# Nanobody recognition of a Nocardia immunity protein

The target is an immunity protein 35 domain-containing protein from Nocardia.

Target sequence, possibly a single domain: MWSEAADLELLMDRLAAAGVAMLLRVDVERFDAGRPHWTVLLSGPALYPDNTIRVDAHGLGTGITRGLQRLREHDGDWEWLDDWV

Starting nanobody, numbered sequentially rather than by an antibody scheme: QVQLVESGGGLVQAGGSLRLSCAASRRTLSKYNVAWFRQAPGKEREFVAKISAFSGVTTYGDSVKGRFTISRDKGKNTVYLQMDSLKPEDTAVYYCAATRPLVLLSPTDDYAYWGQGTQVTVSS

Modelled complex:
């Protein structure tokens, strides 16, 4: 657990340096309903004005992977994401 | 995909040392979570040690803490398991396993790639 948390921090810092904010949230209503309750939201200057990426998933790891895969498809210098997905 | 090859196994006297190596056949391991597991005959596979993909954080099983050290070479192409103060109870097939970073945030996910194993035998 601590080893993955340390790598997640490195990822989030590197995304921030590239102009992407990452928000991770558990939605209580979706959790109670047994629905995909993890939300991964990518936003920020690199994605302005209308390219916010939102993924809802049953697991945090799945949500992050899918979010990064979609970011990889955007214009910009995203080749480094291949090391993470 | 990633194909893992372990080496460095063998026969050693109790109290001795061995160093196991794990490498990918056509790739570097520098961007993978890497772990060692072991399995003795008639027993379940046991976690030994792991090293994280980027931060280099290490974790050890209780039975090997203080005796074994996991590390990467400077080029990050090879992952080592240094095994000191070996006991007969350490006798097992040792497996290297690897997966992409952050996969293990999900408790139901596991290592994607496994080697064939290398035998370590510790005699009295």
């Amino acid at each position: 657990m601590w080893s993955e948390a340390a790598d997640l921090e490195l990822l989030m810092d590197r995304l921030a340096a590239a102009g992407v904010a990452m928000l991770l949230r558990v939605d209580v209503e979706r959790f109670d309903a047994g629905r995909p309750h993890w939300t991964v939201l990518l936003s920020g200057p690199a994605l302005y004005p209308d390219n916010t990426i939102r993924v809802d998933a049953h697991g945090l790891g799945t949500g992050i992977t899918r979010g990064l895969q979609r970011l990889r498809e955007h214009d910009g210098d995203w080749e480094w994401l291949d090391d993470w997905v | 995909q990633v194909q893992l090859v372990e080496s460095g196994g063998g026969l050693v006297q109790a109290g001795g040392s061995l160093r196991l190596s794990c490498a990918a056949s056509r790739r570097t391991l520098s961007k993978y979570n890497v772990a060692w597991f072991r399995q003795a005959p008639g027993k379940e596979r046991e976690f030994v040690a792991k090293i994280s993909a980027f931060s280099g954080v290490t974790t050890y099983g209780d039975s090997v803490k203080g005796r074994f050290t996991i590390s990467r070479d400077k080029g990050k192409n090879t992952v080592y398991l240094q095994m000191d103060s070996l006991k007969p109870e350490d006798t097992a097939v040792y497996y290297c396993a690897a997966t992409r970073p952050l996969v293990l945030l999900s408790p139901t996910d596991d290592y994607a790639y496994w080697g064939q194993g290398t035998q370590v035998t510790v005699s009295s």

All structures and mutational effects described here are inferred from computational predictions, and none is measured.

## The loops facing target E4, D7 and W84

The first candidate makes K31P+F54D+V103A in the starting nanobody, which serves as the initial reference. Binder K31 forms a salt bridge with target D83, F54 packs against target D7 and W84, and the backbones of F54 and V103 hydrogen-bond to target D7 and E4, respectively. The calculation strongly disfavors the combination and finds no reliable docking arrangement. Removing a positive charge and adding a negative one plausibly suits this acidic surface poorly.

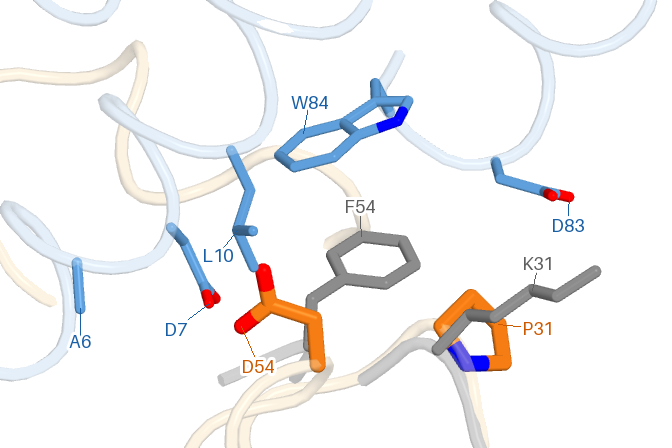
F54D and K31P laid onto the reference pose near target D7, D83 and W84, with old side chains gray, new ones orange and target residues blue. These views use one predicted model apiece and draw its polar contacts as dashes; a bond that most other predictions lack is treated as absent in the text.

F54I changes only the CDR2 ring that lies against target D7 and W84. This candidate is favored and becomes the reference. Isoleucine keeps both contacts and the backbone hydrogen bond to D7, and it also reaches target L10. Elsewhere, binder S106 gains a hydrogen bond to the backbone of target G61, while binder S55 loses its packing on target A6. A branched aliphatic side chain may fit between L10 and W84 better than a phenyl ring.

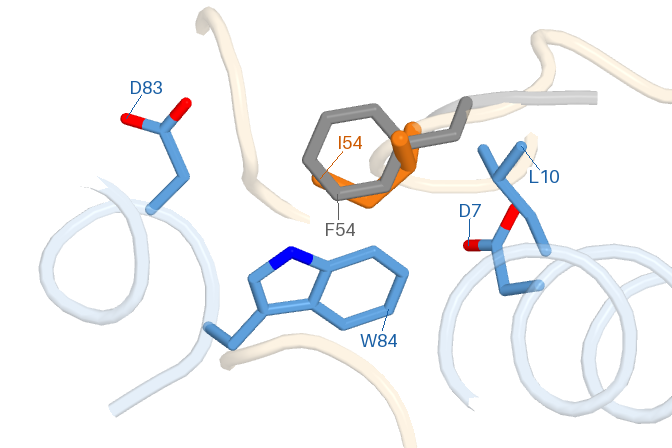
F54I beside target D7, L10, D83 and W84.

S52D+L102F+L104Y alters a serine resting on target S3 and two CDR3 leucines whose backbones bond to target E4. Binder L102 also packs on target D7, L8 and W84, and L104 on E4. The result is disfavored. The nanobody docks differently, with F102 against target L11, G61, I64 and W84, and neither D52 nor Y104 in steady contact. The larger rings may displace the loop, or the new carboxylate may be repelled by the target's acids.

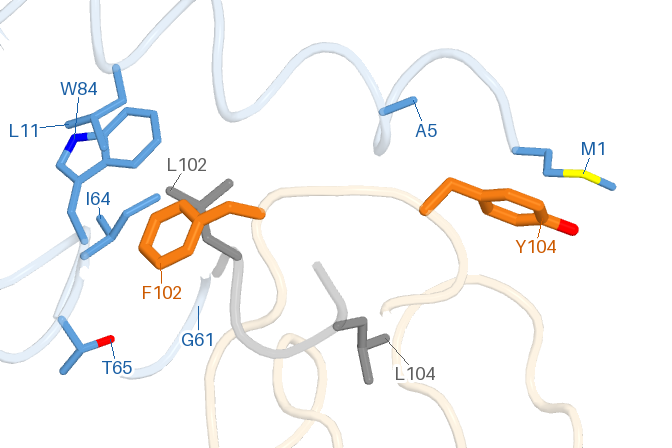
L102F and L104Y with target L11, G61, I64 and W84.

In T59I+L102I+L105F, binder L102 changes along with T59, which only grazes target S3, and L105, which packs on target E4 and L60. This set is heavily disfavored, and its placement on the target is uncertain. Branching near the backbone at 102 or added bulk at 105 could disturb CDR3, but the effects cannot be separated.

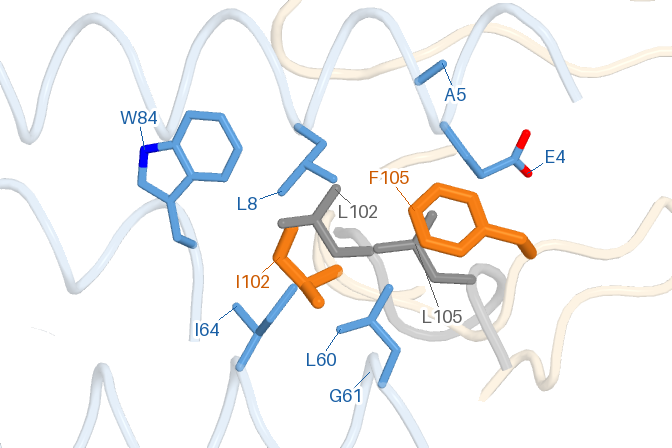
L102I and L105F near target E4, L8, L60 and W84.

K31N+P101M+L102K replaces the lysine paired with target D83 and the two CDR3 residues that lean on target W84. The calculation disfavors it by a wide margin, yielding no dependable complex. Likely costs include the missing salt bridge and a charge placed where leucine meets the nonpolar side chains of target L8 and W84.

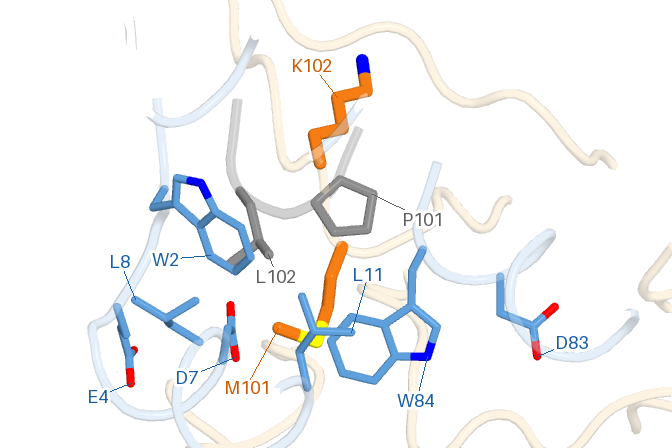
P101M and L102K near target D7, L8, L11 and W84.

## From target D83 to the G59–T62 segment

N33T+I54H+S106D spans all three CDRs. Binder N33 hydrogen-bonds to target E4, I54 packs on target D7, L10 and W84, and S106 bonds to the backbone of target L60 and G61. The calculation favors this candidate, and all three mutations pass into the reference.

H54 gives up target L10 but keeps its D7 and W84 contacts, and it adds packing on D83 and a hydrogen bond to that residue's backbone. D106 packs on target G59 and G61 and bonds to the backbone of L60, G61 and T62, as well as to the T62 side chain. These residues begin a helix, where exposed backbone NH groups are natural partners for an aspartate.

Binder S55 regains target A6. However, T33 only brushes target E4 and D7, and binder V103 and L104 lose their backbone bonds to E4. The new polar contacts probably outweigh these losses, though no single mutation can be credited.

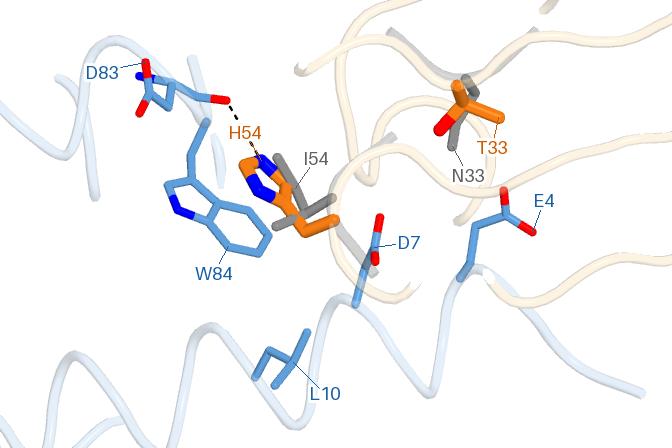
I54H and N33T with target E4, D7, D83 and W84.

S52G+P101W+V103E removes the binder side chain lying on target S3, enlarges the proline on target W84, and puts a charge on a position that now has no steady contact. It is strongly disfavored, with no trustworthy binding geometry. Another acid near an acidic target is one possible cause, and a change in loop shape is another.

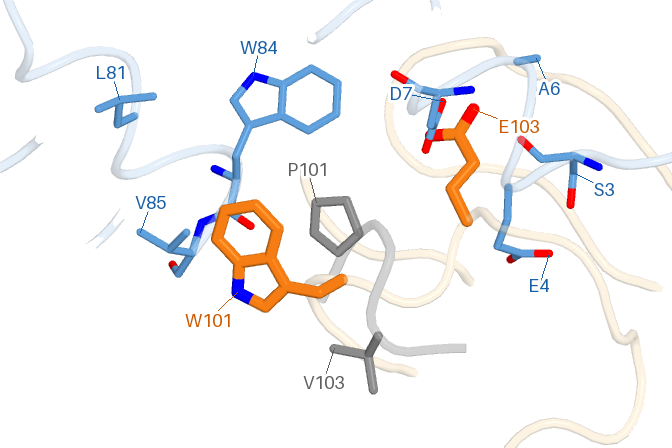
P101W and V103E laid onto the reference pose near target E4, D7, W84 and V85.

L104F enlarges a CDR3 leucine that packs on target E4. The calculation disfavors the change. Phenylalanine touches the same glutamate and nothing more, so the contacts offer no clear explanation.

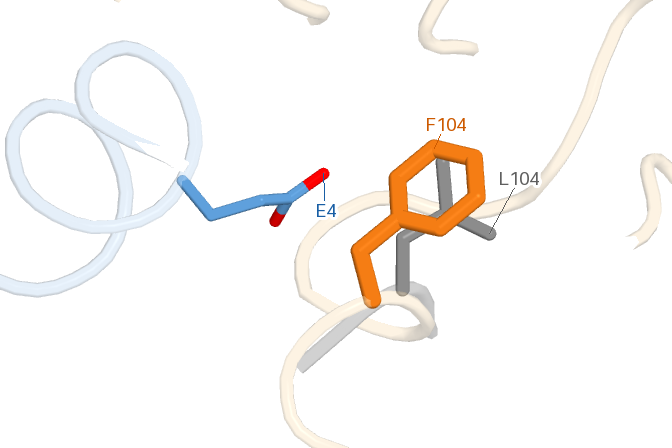
L104F beside target E4.

Its neighbor, binder L105, lies against target E4 and L60, and L105V shortens it. This small chemical change is sharply disfavored, and the complex is no longer predicted with confidence. Valine may lack the reach to cover both target residues, and its branching next to the backbone may strain the loop.

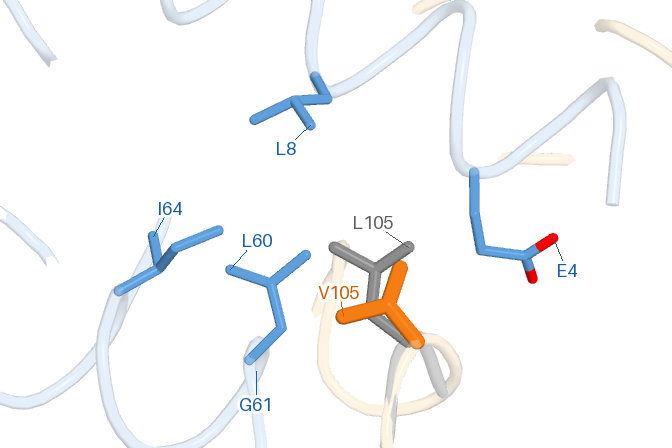
L105V near target E4, L8, L60 and I64.

T28S+S52G+P101W combines a mutation at a CDR1 position lacking steady contact with changes to the serine on target S3 and the proline on target W84. Again the candidate is strongly disfavored and has no settled position on the target. Since binder V103 is intact here, its replacement is not needed for this outcome. The shared mutations at 52 and 101 may be hard to accommodate in these sequences.

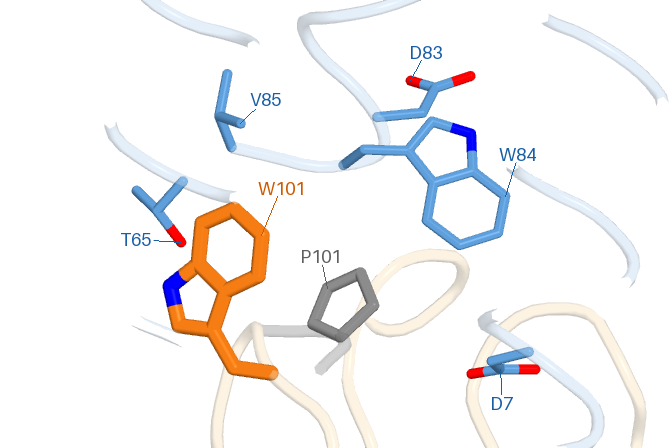
P101W laid onto the reference pose near target D7, D83, W84 and V85.

H54W puts a larger ring in place of the histidine that packs on target D7, D83 and W84 and bonds to the D83 backbone. It is disfavored by the calculation. Tryptophan preserves the packing and the main-chain bond to D7 but loses the bond to D83. This suggests that a well-placed polar ring nitrogen is worth more here than extra surface.

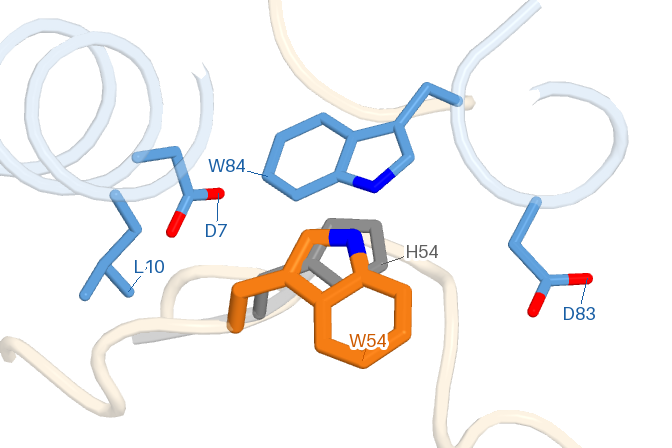
H54W with target D7, L10, D83 and W84.

D106Y replaces the aspartate that bonds to target L60, G61 and T62. The calculation comes out heavily against it. Tyrosine makes no lasting contact with the target, probably because a bulky ring cannot reproduce the way a compact carboxylate caps the start of a helix.

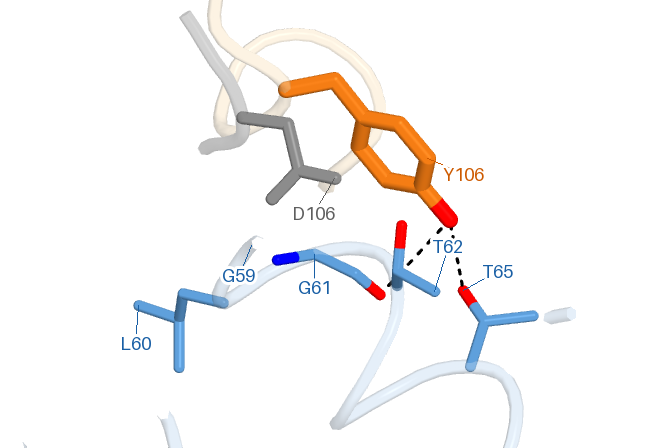
D106Y beside target G59, L60, G61 and T62.

T28S+P101W+V103E changes the proline on target W84 and two binder residues without steady target contacts. This candidate, too, is strongly disfavored, and no well-defined complex emerges. Binder S52 is unchanged, so keeping that serine is not enough to accommodate tryptophan at 101 in this combination.

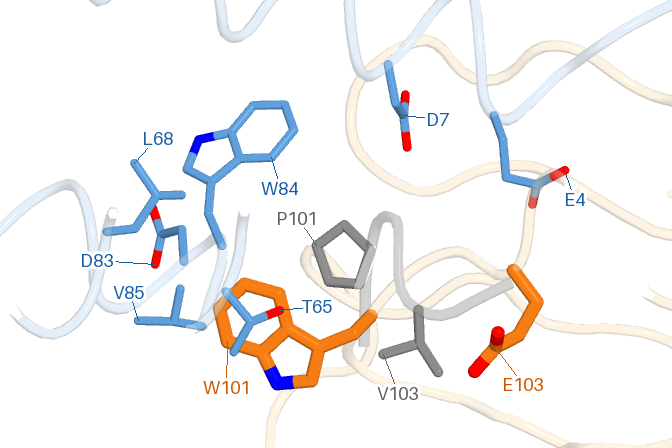
P101W and V103E laid onto the reference pose near target E4, D7, D83 and W84.

## CDR2 and CDR3 around the target's first helix

Binder S55 packs on target A6 and hydrogen-bonds to target D7 through both its backbone and its hydroxyl. The next candidate, S55Y, is disfavored by a large margin and gives no credible docking. Tyrosine also has a hydroxyl, but it probably sits too far out to make the same bond, and the ring may crowd the helix.

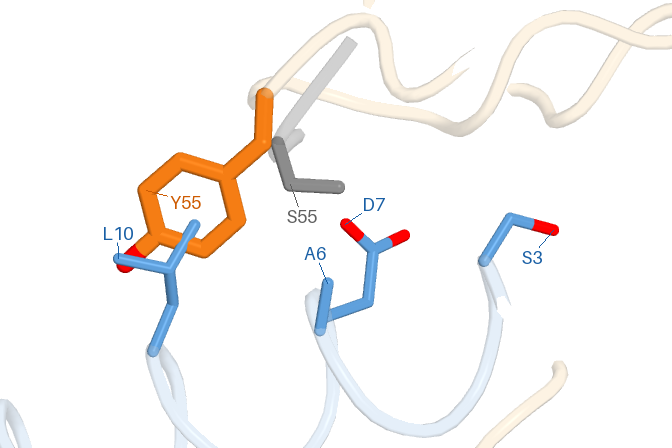
S55Y laid onto the reference pose near target S3, A6, D7 and L10.

S52A+L104P+D106E alters the binder's contacts with target S3, E4 and the G59–T62 segment, respectively. The calculation strongly disfavors it and cannot place the nanobody reliably. Proline may distort CDR3, and glutamate, though it keeps the charge, may overshoot the backbone groups that aspartate meets.

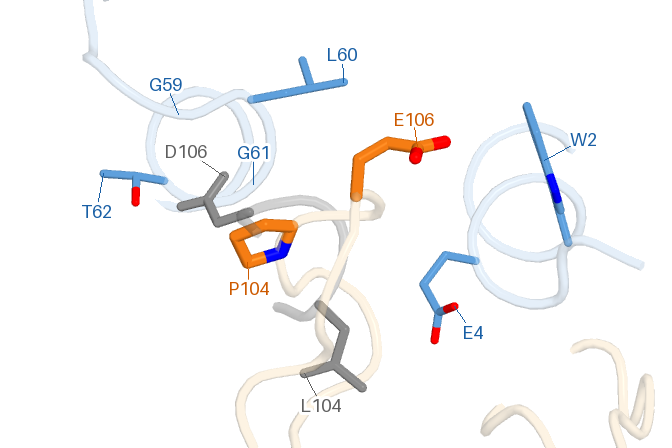
D106E and L104P laid onto the reference pose near target E4 and G59–T62.

H54K+P101F+D106G replaces the histidine bonded to target D83, the proline on target W84 and the aspartate at target G59–T62. The outcome is heavily disfavored, with the binding mode unresolved. Losing two side chains that hydrogen-bond to the target's backbone could account for this, so it says little about phenylalanine at 101.

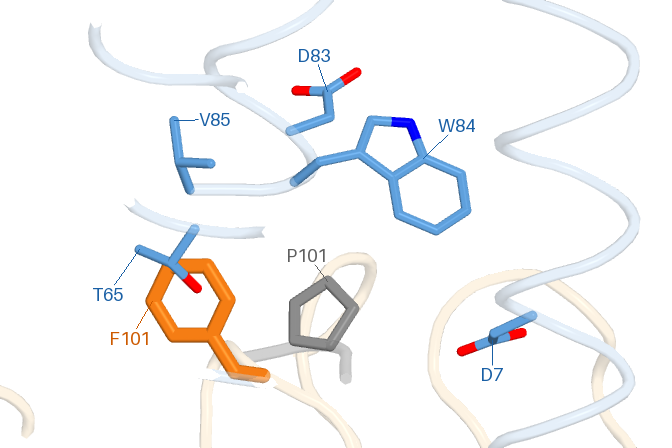
P101F laid onto the reference pose near target D7, D83, W84 and V85.

S52G+T99I+P101W changes the serine on target S3, the proline on target W84 and a CDR3 threonine with no steady target contact. This candidate is strongly favored by the calculation and takes over as the reference, with all three mutations retained.

W101 packs on target D7, L8, L11 and W84 and hydrogen-bonds to the W84 backbone. The indole seems well suited to this patch, offering a broad nonpolar face and an NH donor. G52 only skims target S3 and D7. Binder S30 gains packing and a hydrogen bond at target D83, while binder K31 leaves its D83 salt bridge to pack on W84. Binder K50 loses a hydrogen bond to target S3.

I99 still has no steady target contact, so the contacts do not explain its role. The same mutations at 52 and 101 are disfavored alongside T28S or V103E. Isoleucine may support the CDR3 shape that tryptophan needs, or those other companions may be harmful in themselves.

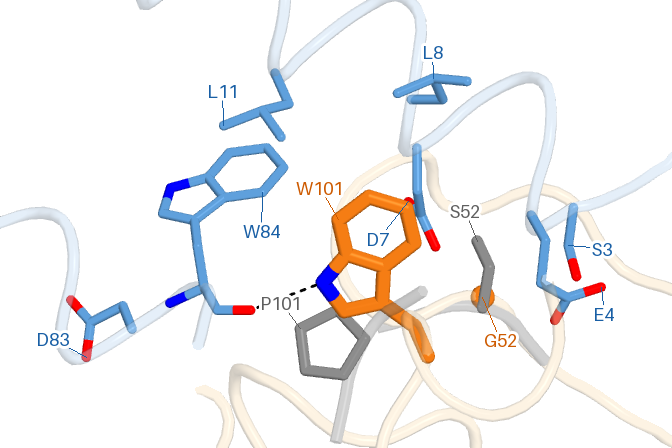
P101W and S52G with target S3, D7, L8, L11 and W84.

S30D+V57I+D106Q changes the serine now bonded to target D83, a valine packing on target W2 and S3, and the aspartate at target G59–T62. The calculation strongly disfavors the set, leaving the docking in doubt. D30 would face a like charge, and neutral, longer glutamine is probably a poorer helix cap than aspartate.

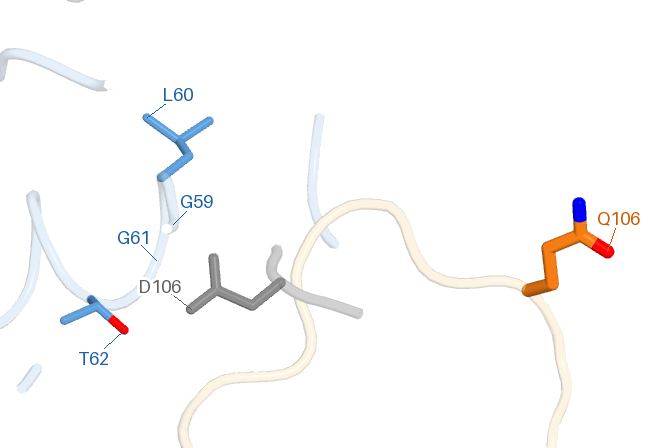
D106Q laid onto the reference pose near target G59, L60, G61 and T62.

G52K adds a long, basic side chain where glycine lies lightly against target S3 and D7. It is sharply disfavored. Lysine does pack on target S3 and E4 and forms a salt bridge with E4. However, binder T33 loses the hydrogen bond it makes to E4 in the current reference, and binder L105 loses its packing there. The new ion pair appears to come at the expense of an existing network.

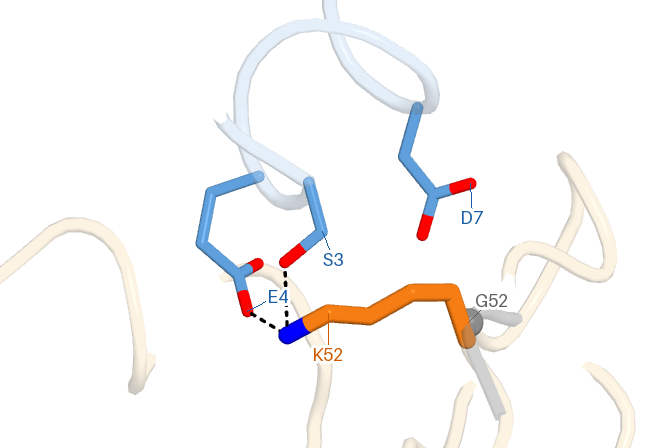
G52K with target S3, E4 and D7.

## The whole interface

The best design overall is the reference established by S52G+T99I+P101W. It differs from the start by N33T+S52G+F54H+T99I+P101W+S106D, is strongly favored over it, and has a confidently predicted interface.

Final nanobody sequence: QVQLVESGGGLVQAGGSLRLSCAASRRTLSKYTVAWFRQAPGKEREFVAKIGAHSGVTTYGDSVKGRFTISRDKGKNTVYLQMDSLKPEDTAVYYCAAIRWLVLLDPTDDYAYWGQGTQVTVSS

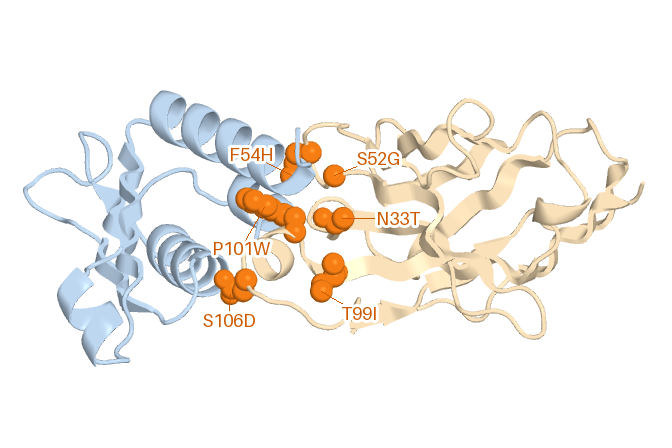
The final complex, with the target pale blue, the binder pale orange and side chains that differ from the start as orange spheres.

The predictions favor a binder that covers the target's nonpolar patch and makes short hydrogen bonds around it. Binder W101 lies on target L8, L11 and W84, although it is favored only in the combination containing G52 and I99. Beside it, binder L102 now packs on target I64, T65 and V85. Binder S30 bonds to target D83, and K31 meets W84 and V85.

Target D7 is held by the backbone of binder residues 53–55 and the small hydroxyl side chain of S55, with binder V57 on nearby target W2 and S3. Histidine at binder position 54 adds a bond to the target's D83 backbone. Target E4 takes a hydrogen bond from binder T33, a salt bridge from K50 and packing from the leucines at 104 and 105. At the start of the target's L60 helix, the predictions favor a short carboxylate at binder position 106.

They argue against larger rings at binder positions 54, 55, 104 and 106, shortening L105 to valine, and crowding target E4 with a lysine at 52. Added acids facing target E4, D7 or D83 also look risky, though that evidence comes only from combined mutations.